User: A lysine sits partway along a helix of spore protein alpha/beta from Bacillota, within the patch an antibody Fv is modelled to cover.

The target is: MSRRNRLINPKAEQAMDHLKYEVAKDLGLDDDIRDRGFGEMTTREVGKIGGNMVKKMITIAEEQMANR

The starting Fv is: VH: QVQLVQSGAEVKKPGASVKVSCKGSGYTFTDYIIHWVRQAPGQRLEWIGEIVPVDGEAYYNQKFKGRVTLTVDISASTAYMELSSLRSEDTAVYYCARTDLSNIQSSELDVWGQGTLVTVSS VL: DVVMTQSPLSLPVTPGEPASISCRSSQSLVTSKGNNYLNWYLQKPGQSPQLLIYGASNRASGVPDRFSGSGSGTDFTLKISRVEAEDVGVYYCMQTRGDPSTFGQGTKVEIK

Structure prediction before any mutation:
């Protein structure tokens, strides 16, 4: 059983938290998160943030591969 | 031309399963969420669930949880809905539709498939 | 579930005349930023639904400007300023704030 990409570096955790907030801001959810936190969001809303984070990470990886 | 093209009509017995496909073309499949909506004869539209192709995560209307499975094959730009333990009241037209993954506030269904009639004869 | 209630359920109209469809939700659909999780669809005879209005008031691409949406919170209205023959069908409102998303009963618009 293989593990998927997990954060093992504390600085990577901070970068992932920043990415999550930036994605939420791009989706227009930043005021809601600031006011209510992630805990009051529906499972669907949290899942969509996660999907957008995955998409953004894939885009970054593809740009790095294209630059090699 | 952006399209969602669904598999053809199905006739099933009670207790069977059905799997409906929805193939997207003319756009980047992983940029969109695929929803499933059904319409029984003379009834309103009913949301079944949605799947996020980029990470494969699915979210279900609790009414259908346990009987519906949503999946995707990204390489084929195709989403699937499987409904098990069919009953006569599951007779309906089943639609797939898409929502821009980056537009979660209004979550509008901007393109719809042509619909798939599933008939469950008692 | 959020209950969506449309009125009227049947709306016969004379071509060239206006039409108005009401949609009410059992719970507020507006966020603190003023965004409304309410969309309108038209299902023409024998066709799939098509998007008309999103976010209560924004026309979808390619939708004629005779269609307009208004309202906020729990009360919403779709207006057709001058009904044309191609506008016949069943109009649905849909809320996407609650889980699950839910639709109204539909309003059948037909030429009399």

What surrounds that lysine?

Expert: Target Lys48 and nearby Arg44 form salt bridges with Glu50 of the heavy chain (HC). Further along, target Lys55 pairs with HC Asp31, while Lys33 of the light chain (LC) meets an acidic patch at target Asp30 and Asp31. Numbering is sequential along each chain. Every structure, gain, loss and neutral result here is computed rather than measured.

User: Would HC Ile33Leu, Thr99Glu and Ser102Phe help or hurt the interaction?

Expert: They are predicted to help. In CDR-H3, Thr99 has no steady contact, whereas Glu99 forms salt bridges with target Arg44 and Lys48. HC Ser102 only grazes the target, but Phe102 packs against its Lys55. HC Leu33 rests on target Lys48 as isoleucine does.

Nearby, HC Thr30 gains a hydrogen bond to target Lys55, while target Arg44 loses its salt bridge to HC Glu50 and its packing with HC Trp47 and Tyr59. An acid between two basic residues plausibly contributes, though no substitution is tested alone. This design becomes the parent sequence.

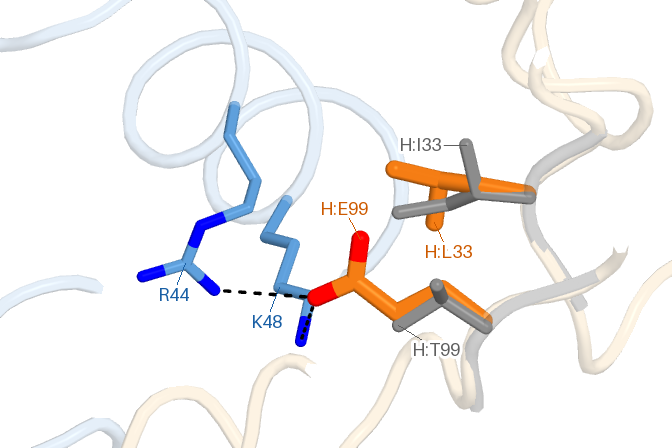
HC Thr99Glu and Ile33Leu beside target Arg44 and Lys48, with old side chains in gray overlaid on the new pose, new ones in orange and target residues in blue. Each close-up shows one of several predicted models, with close polar atoms joined by dashes; the text goes by what most predictions agree on, which may be fewer bonds.

User: Do HC Leu33Trp, Val52Ser and Ile104Tyr with LC Lys33Ser make the association less stable?

Expert: Yes, far less stable in the prediction, with no reliable pose. In the parent sequence, HC Leu33 lies on target Lys48, HC Val52 on Gly47, and HC Ile104 against Leu27 and Leu29. Large rings may crowd these sites, and serine cannot keep the salt bridges of LC Lys33. The parent sequence stays.

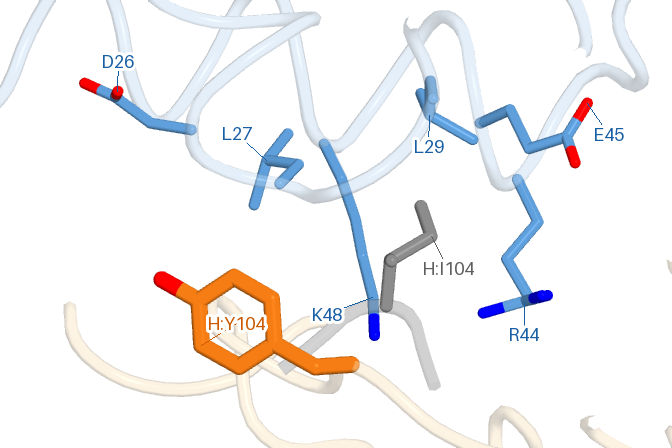
HC Ile104Tyr overlaid on the parent pose near target Leu27, Leu29 and Lys48.

User: Is combining HC Val52Leu, Tyr59His and Leu101Glu with LC Asp99Val favourable for binding?

Expert: No, it is predicted to be strongly unfavourable and is dropped. HC Leu101 lies along the target helix at Lys48, Gly51, Asn52 and Lys55, where glutamate may be costly to bury. Valine also lacks the carboxylate with which LC Asp99 can hydrogen-bond to target Thr43. Without a dependable new pose, both reasons are inferences.

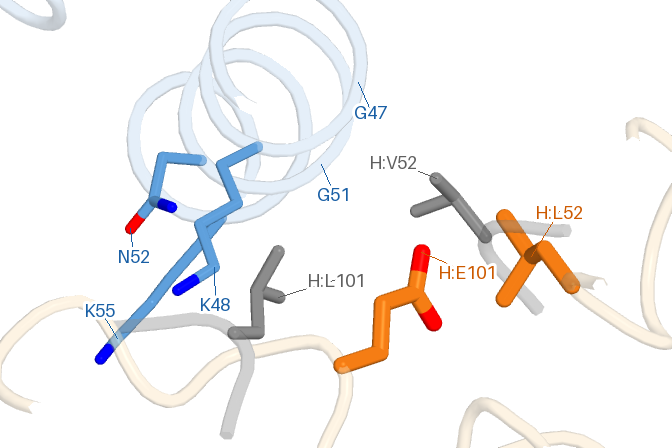
HC Leu101Glu and Val52Leu near target Gly47, Lys48, Gly51 and Asn52.

User: Are HC Leu33Tyr and Leu101Tyr with LC Ser32Arg and Gly98Tyr neutral for binding?

Expert: No, they are modelled as very detrimental, so the parent sequence stands. Both HC leucines pack against target Lys48, and tyrosines may not fit there. The small LC residues only skim the target, so enlarging them could also obstruct it. No clear pose emerges to settle this.

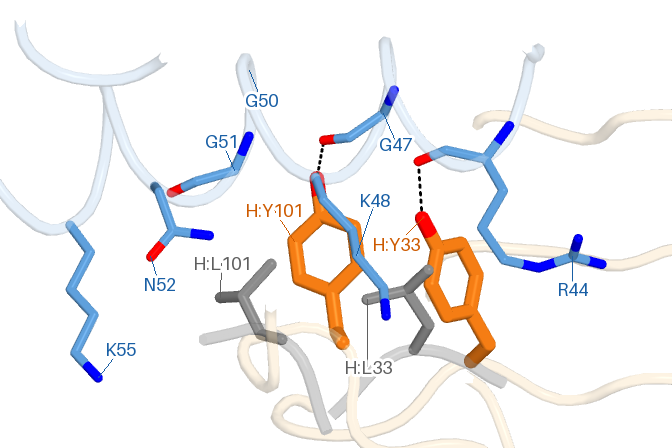
HC Leu101Tyr and Leu33Tyr near target Arg44, Lys48 and Asn52.

User: Are HC Gly56Leu and Phe102Glu with LC Tyr37Phe and Asp99Thr likely to hurt?

Expert: Yes, they are predicted to hurt badly, leaving the placement uncertain, and are not kept. The design gives up the HC Phe102 ring on target Lys55 and alters the CDR-L3 contact with target Thr42 and Thr43. HC Gly56 and LC Tyr37 make little or no contact, though glycine could matter for loop shape.

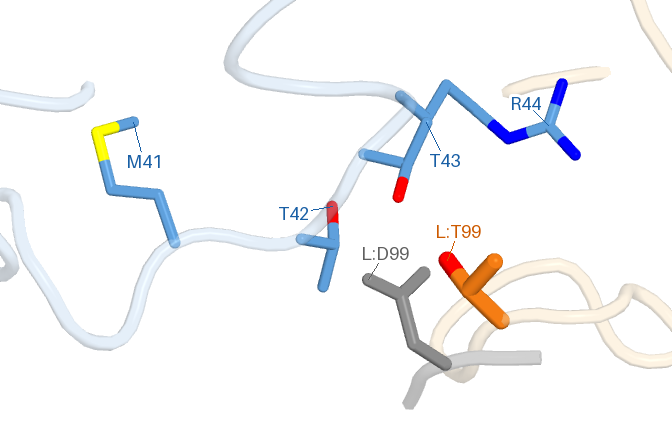
LC Asp99Thr beside target Thr42 and Thr43.

User: Would HC Asp55Phe, Glu57Gln, Phe102Ser and Ile104Val help or hurt?

Expert: They hurt predicted binding greatly, and the parent sequence is retained. HC Phe102 again loses its ring, while HC Ile104 shrinks beside target Leu27 and Leu29. In CDR-H2, two acids with little or no contact disappear, perhaps reducing attraction to the basic helix. No trustworthy pose results, and the causes cannot be separated.

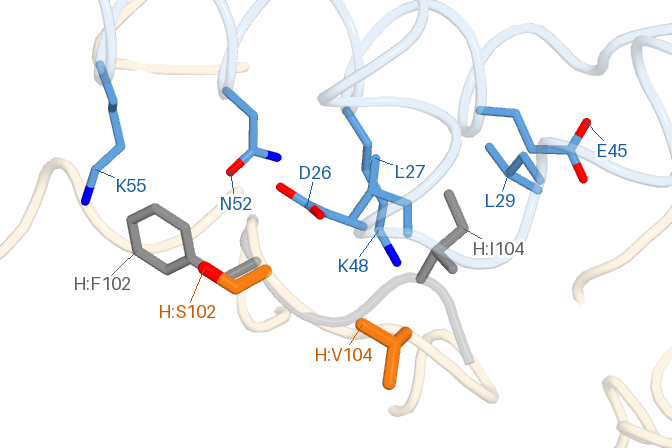
HC Ile104Val and Phe102Ser near target Leu27, Leu29 and Lys55.

User: Do HC Asp55Phe and LC Lys33Asn make the association less stable?

Expert: Yes, the computed association is much less stable, with no settled pose, so neither is kept. LC Lys33 forms salt bridges with target Asp30 and Asp31, which neutral asparagine cannot replace. HC Asp55 just brushes target Gly50, Gly51 and Val54, where a phenyl ring may lack room. Either could be responsible.

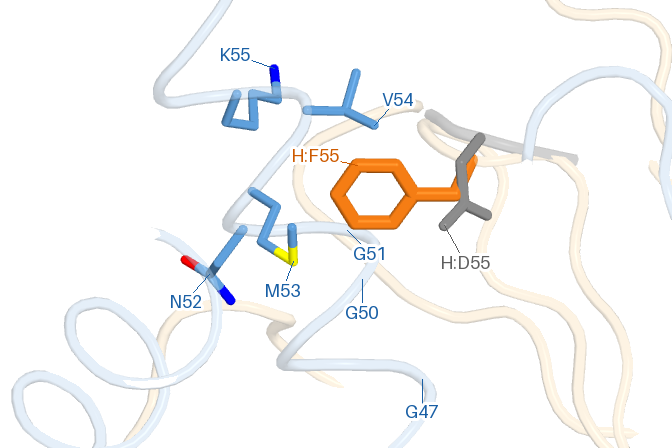
HC Asp55Phe overlaid on the parent pose near target Gly50, Gly51 and Val54.

User: Are HC Asn103Tyr and Ser107Glu with LC Asp99Tyr favourable?

Expert: No, the prediction is highly unfavourable and the design is discarded. HC Asn103 bonds through its backbone to target Lys48, HC Ser107 lies against Arg44, and LC Asp99 bonds to Thr43. All three grow, so crowding may outweigh any attraction between glutamate and arginine, although the pose is too uncertain to show it.

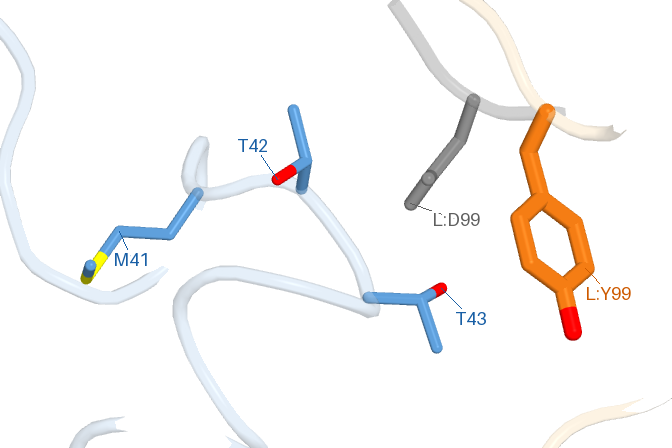
LC Asp99Tyr beside target Met41, Thr42 and Thr43.

User: Is the set HC Tyr59Thr, Ile104His, Gln105Leu and Ser107Arg neutral?

Expert: No, it is expected to be severely detrimental, and no firm pose appears. Threonine probably cannot cover target Thr43, Val46 and Gly47 as HC Tyr59 does. Histidine brings polarity to the target's leucine patch, and HC Arg107 could repel target Arg44. HC Gln105 has no steady contact to lose. The parent sequence is unchanged.

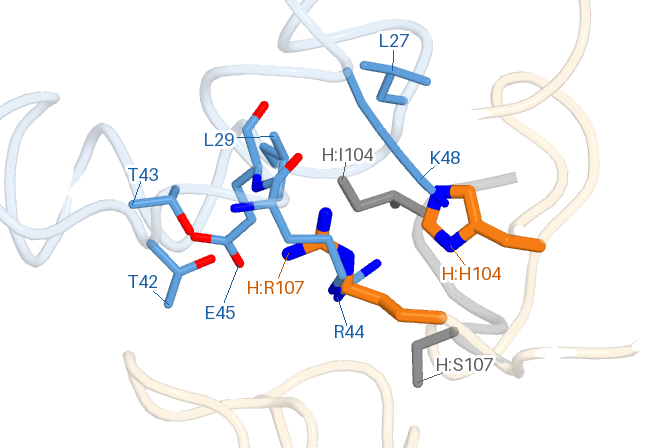
HC Ile104His and Ser107Arg overlaid on the parent pose near target Leu27, Leu29 and Arg44.

User: Are HC Glu99Ser, Gln105Gly and Ser106Asn likely to hurt the interaction?

Expert: Yes, the predicted loss is large, and none carries forward. HC Gln105 and Ser106 have little direct contact, whereas HC Glu99 pairs with target Arg44 and Lys48. Losing that charge is the simplest explanation, but glycine might also loosen CDR-H3, and there is no reliable complex to inspect.

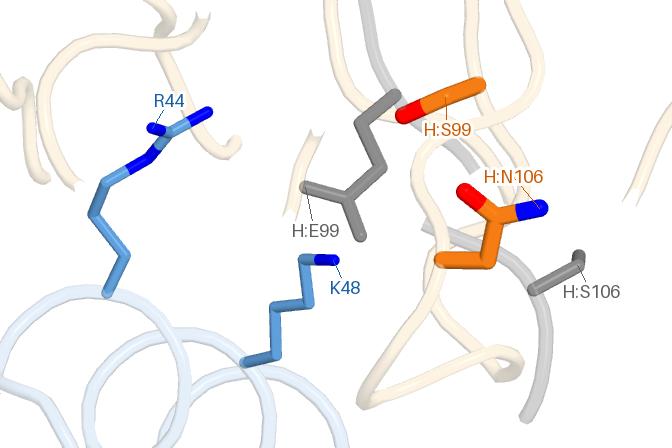
HC Glu99Ser and Ser106Asn beside target Arg44 and Lys48.

User: Would HC Asp31Glu and Ser107Glu with LC Lys33His and Asp99Ser help or hurt?

Expert: They hurt substantially in the prediction, leaving the pose unresolved and the parent sequence in place. Mostly uncharged histidine is probably a poor substitute for lysine beside target Asp30 and Asp31. HC Glu31 keeps the charge that pairs with target Lys55 but changes its reach, and the other substitutions may disturb contacts at target Thr43 and Arg44.

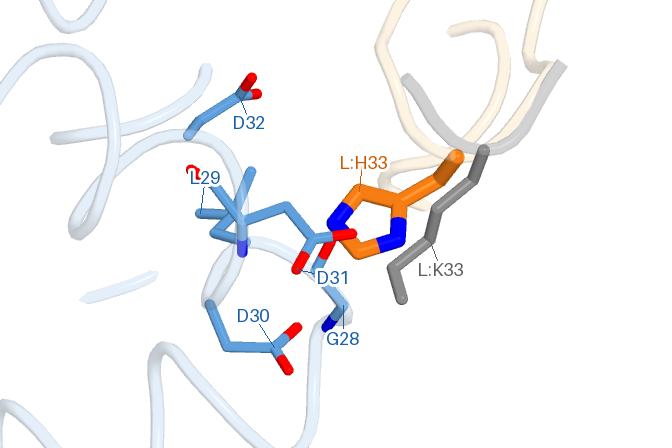
LC Lys33His overlaid on the parent pose near target Gly28, Asp30 and Asp31.

User: Do HC Ile104Val and LC Tyr37Leu make the association less stable?

Expert: No, the modelled association becomes more stable. HC Val104 keeps isoleucine's packing on target Leu27, Leu29, Glu45 and Lys48, and its backbone hydrogen bond to Arg44. LC Leu37, like the tyrosine, hardly reaches the target. New hydrogen bonds join HC Gln105 to the target Gly28 backbone and LC Ser32 to target Asp32, so the smaller side chains may let neighbouring loops settle. Both substitutions enter the parent sequence.

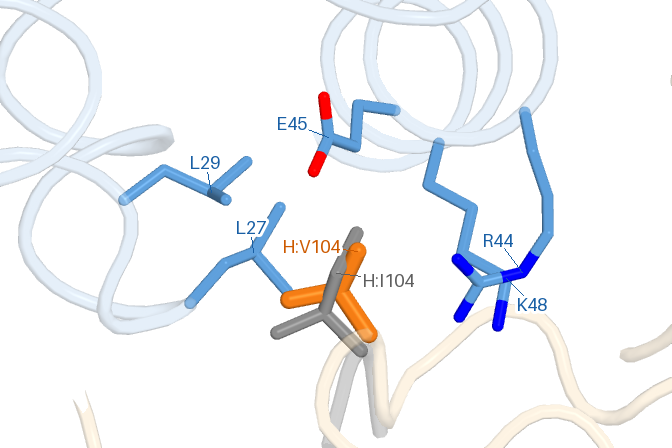
HC Ile104Val among target Leu27, Leu29, Glu45 and Lys48.

User: Are HC Thr30Glu, Leu33Tyr and Val52Ala with LC Ser32Leu favourable?

Expert: No, they are computed to be very unfavourable and are set aside. Leucine lacks the hydroxyl that LC Ser32 offers target Asp32, and alanine likely covers target Gly47 less well. HC Thr30, bonded to target Lys55, also changes. An aromatic at HC position 33 again accompanies an undefined pose, though never as the only substitution.

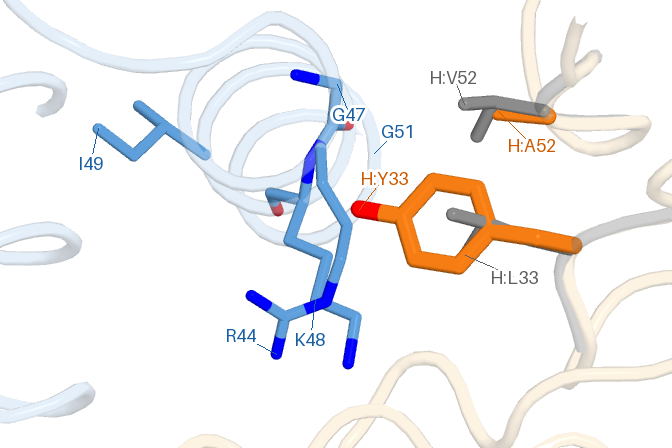
HC Leu33Tyr and Val52Ala overlaid on the parent pose near target Gly47 and Lys48.

User: Are HC Asp55Asn, Glu108Ala and Leu109Phe with LC Asn35Tyr neutral?

Expert: No, they are predicted to be beneficial, and all join the parent sequence. Their own contacts do not explain it: HC Asn55 skims the helix much as aspartate does, and the others have no steady contact before or after. The effect may be indirect. HC Ser107 trades packing on target Arg44 for hydrogen bonds to Arg44 and Lys48, and LC Ser32 gains packing on target Asp31, although HC Ser106 loses a backbone bond to Arg44.

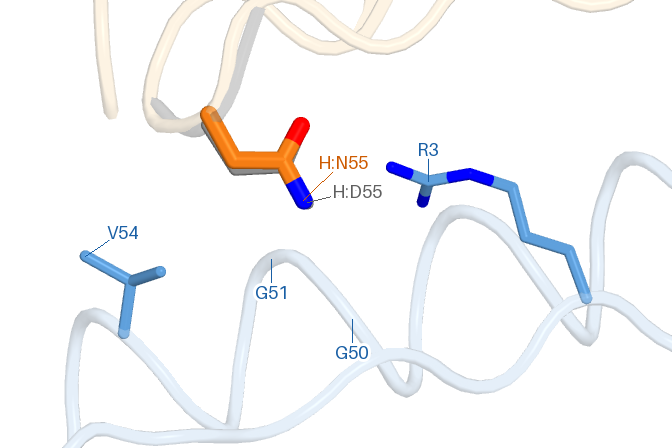
HC Asp55Asn near target Gly50, Gly51 and Val54.

User: Are HC Val54Leu, Glu99Tyr, Val104Ile and Ser107Asp likely to hurt?

Expert: Yes, predicted binding falls sharply, with no convincing pose, so the parent sequence holds. Tyrosine removes the HC Glu99 salt bridges to target Arg44 and Lys48, and an acid at HC position 107 does not rescue the design. HC Leu54 may crowd target Gly51. Isoleucine at HC position 104 is a weaker suspect, since earlier parent sequences accommodate it.

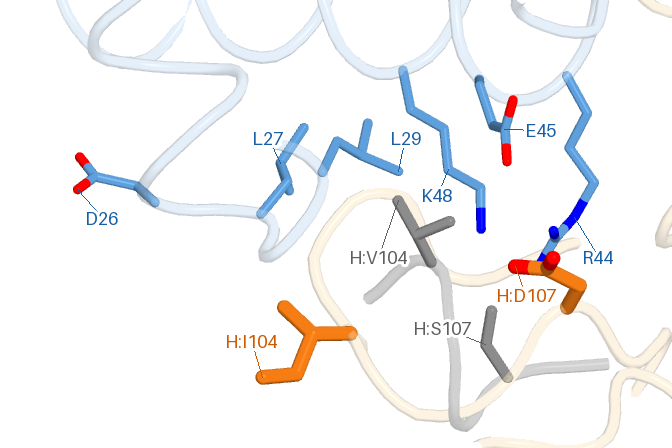
HC Val104Ile and Ser107Asp overlaid on the parent pose near target Leu27, Arg44 and Lys48.

User: Would HC Tyr59Phe and LC Lys33Arg help or hurt?

Expert: Neither, really: predicted binding is about the same. HC Phe59 covers target Thr43, Val46 and Gly47 as tyrosine does, suggesting the hydroxyl is dispensable. LC Arg33 keeps the salt bridges to target Asp30 and Asp31 but no longer packs on Asp31, and HC Glu50 gains contact with target Thr43. The parent sequence keeps tyrosine and lysine.

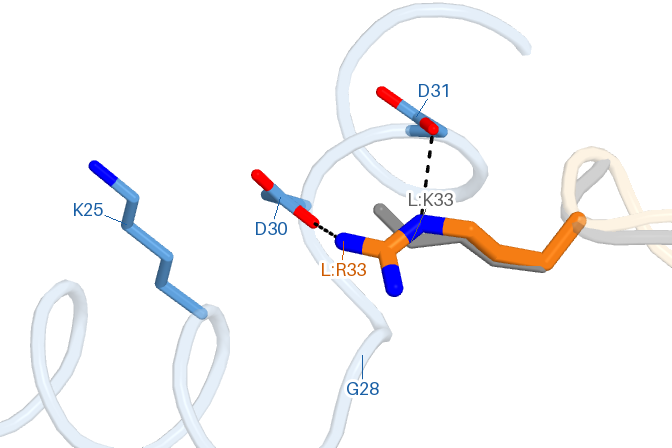
LC Lys33Arg beside target Gly28, Asp30 and Asp31.

User: Which design is best overall?

Expert: It carries HC Ile33Leu, Asp55Asn, Thr99Glu, Ser102Phe, Ile104Val, Glu108Ala and Leu109Phe with LC Asn35Tyr and Tyr37Leu, and is predicted to bind far better than the starting Fv.

Its sequence is: VH: QVQLVQSGAEVKKPGASVKVSCKGSGYTFTDYLIHWVRQAPGQRLEWIGEIVPVNGEAYYNQKFKGRVTLTVDISASTAYMELSSLRSEDTAVYYCAREDLFNVQSSAFDVWGQGTLVTVSS VL: DVVMTQSPLSLPVTPGEPASISCRSSQSLVTSKGYNLLNWYLQKPGQSPQLLIYGASNRASGVPDRFSGSGSGTDFTLKISRVEAEDVGVYYCMQTRGDPSTFGQGTKVEIK

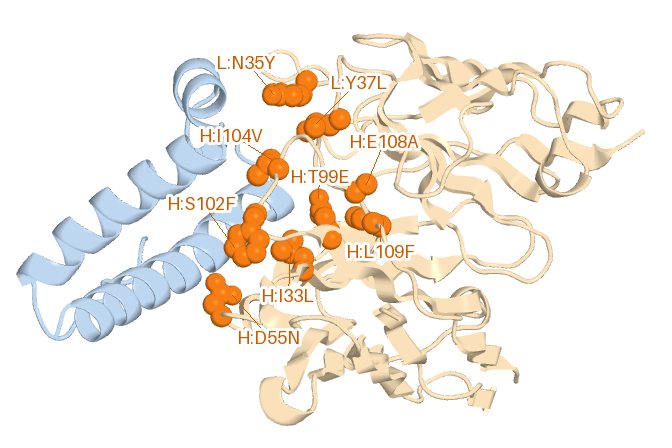
The whole final complex, with the target pale blue, the binder pale orange and side chains that differ from the start as orange spheres.

User: What does this target want from a binder?

Expert: The predictions favour an acid at HC position 99 and a small hydrogen-bonding residue at HC 107, both facing target Arg44 and Lys48. Around them, they favour aliphatic side chains: HC Leu33, Val52, Val54 and Leu101 along the helix, and HC Val104 on target Leu27 and Leu29. Rings suit HC positions 59 and 102. The target's acidic patch is matched by a positive charge at LC 33 and serine at LC 32, while LC Asp99 suits target Thr43.

They disfavour designs that remove those charges, put rings at HC 33, 101 or 104, or enlarge HC Ser107. Because the substitutions come in groups, each single-position preference remains an inference.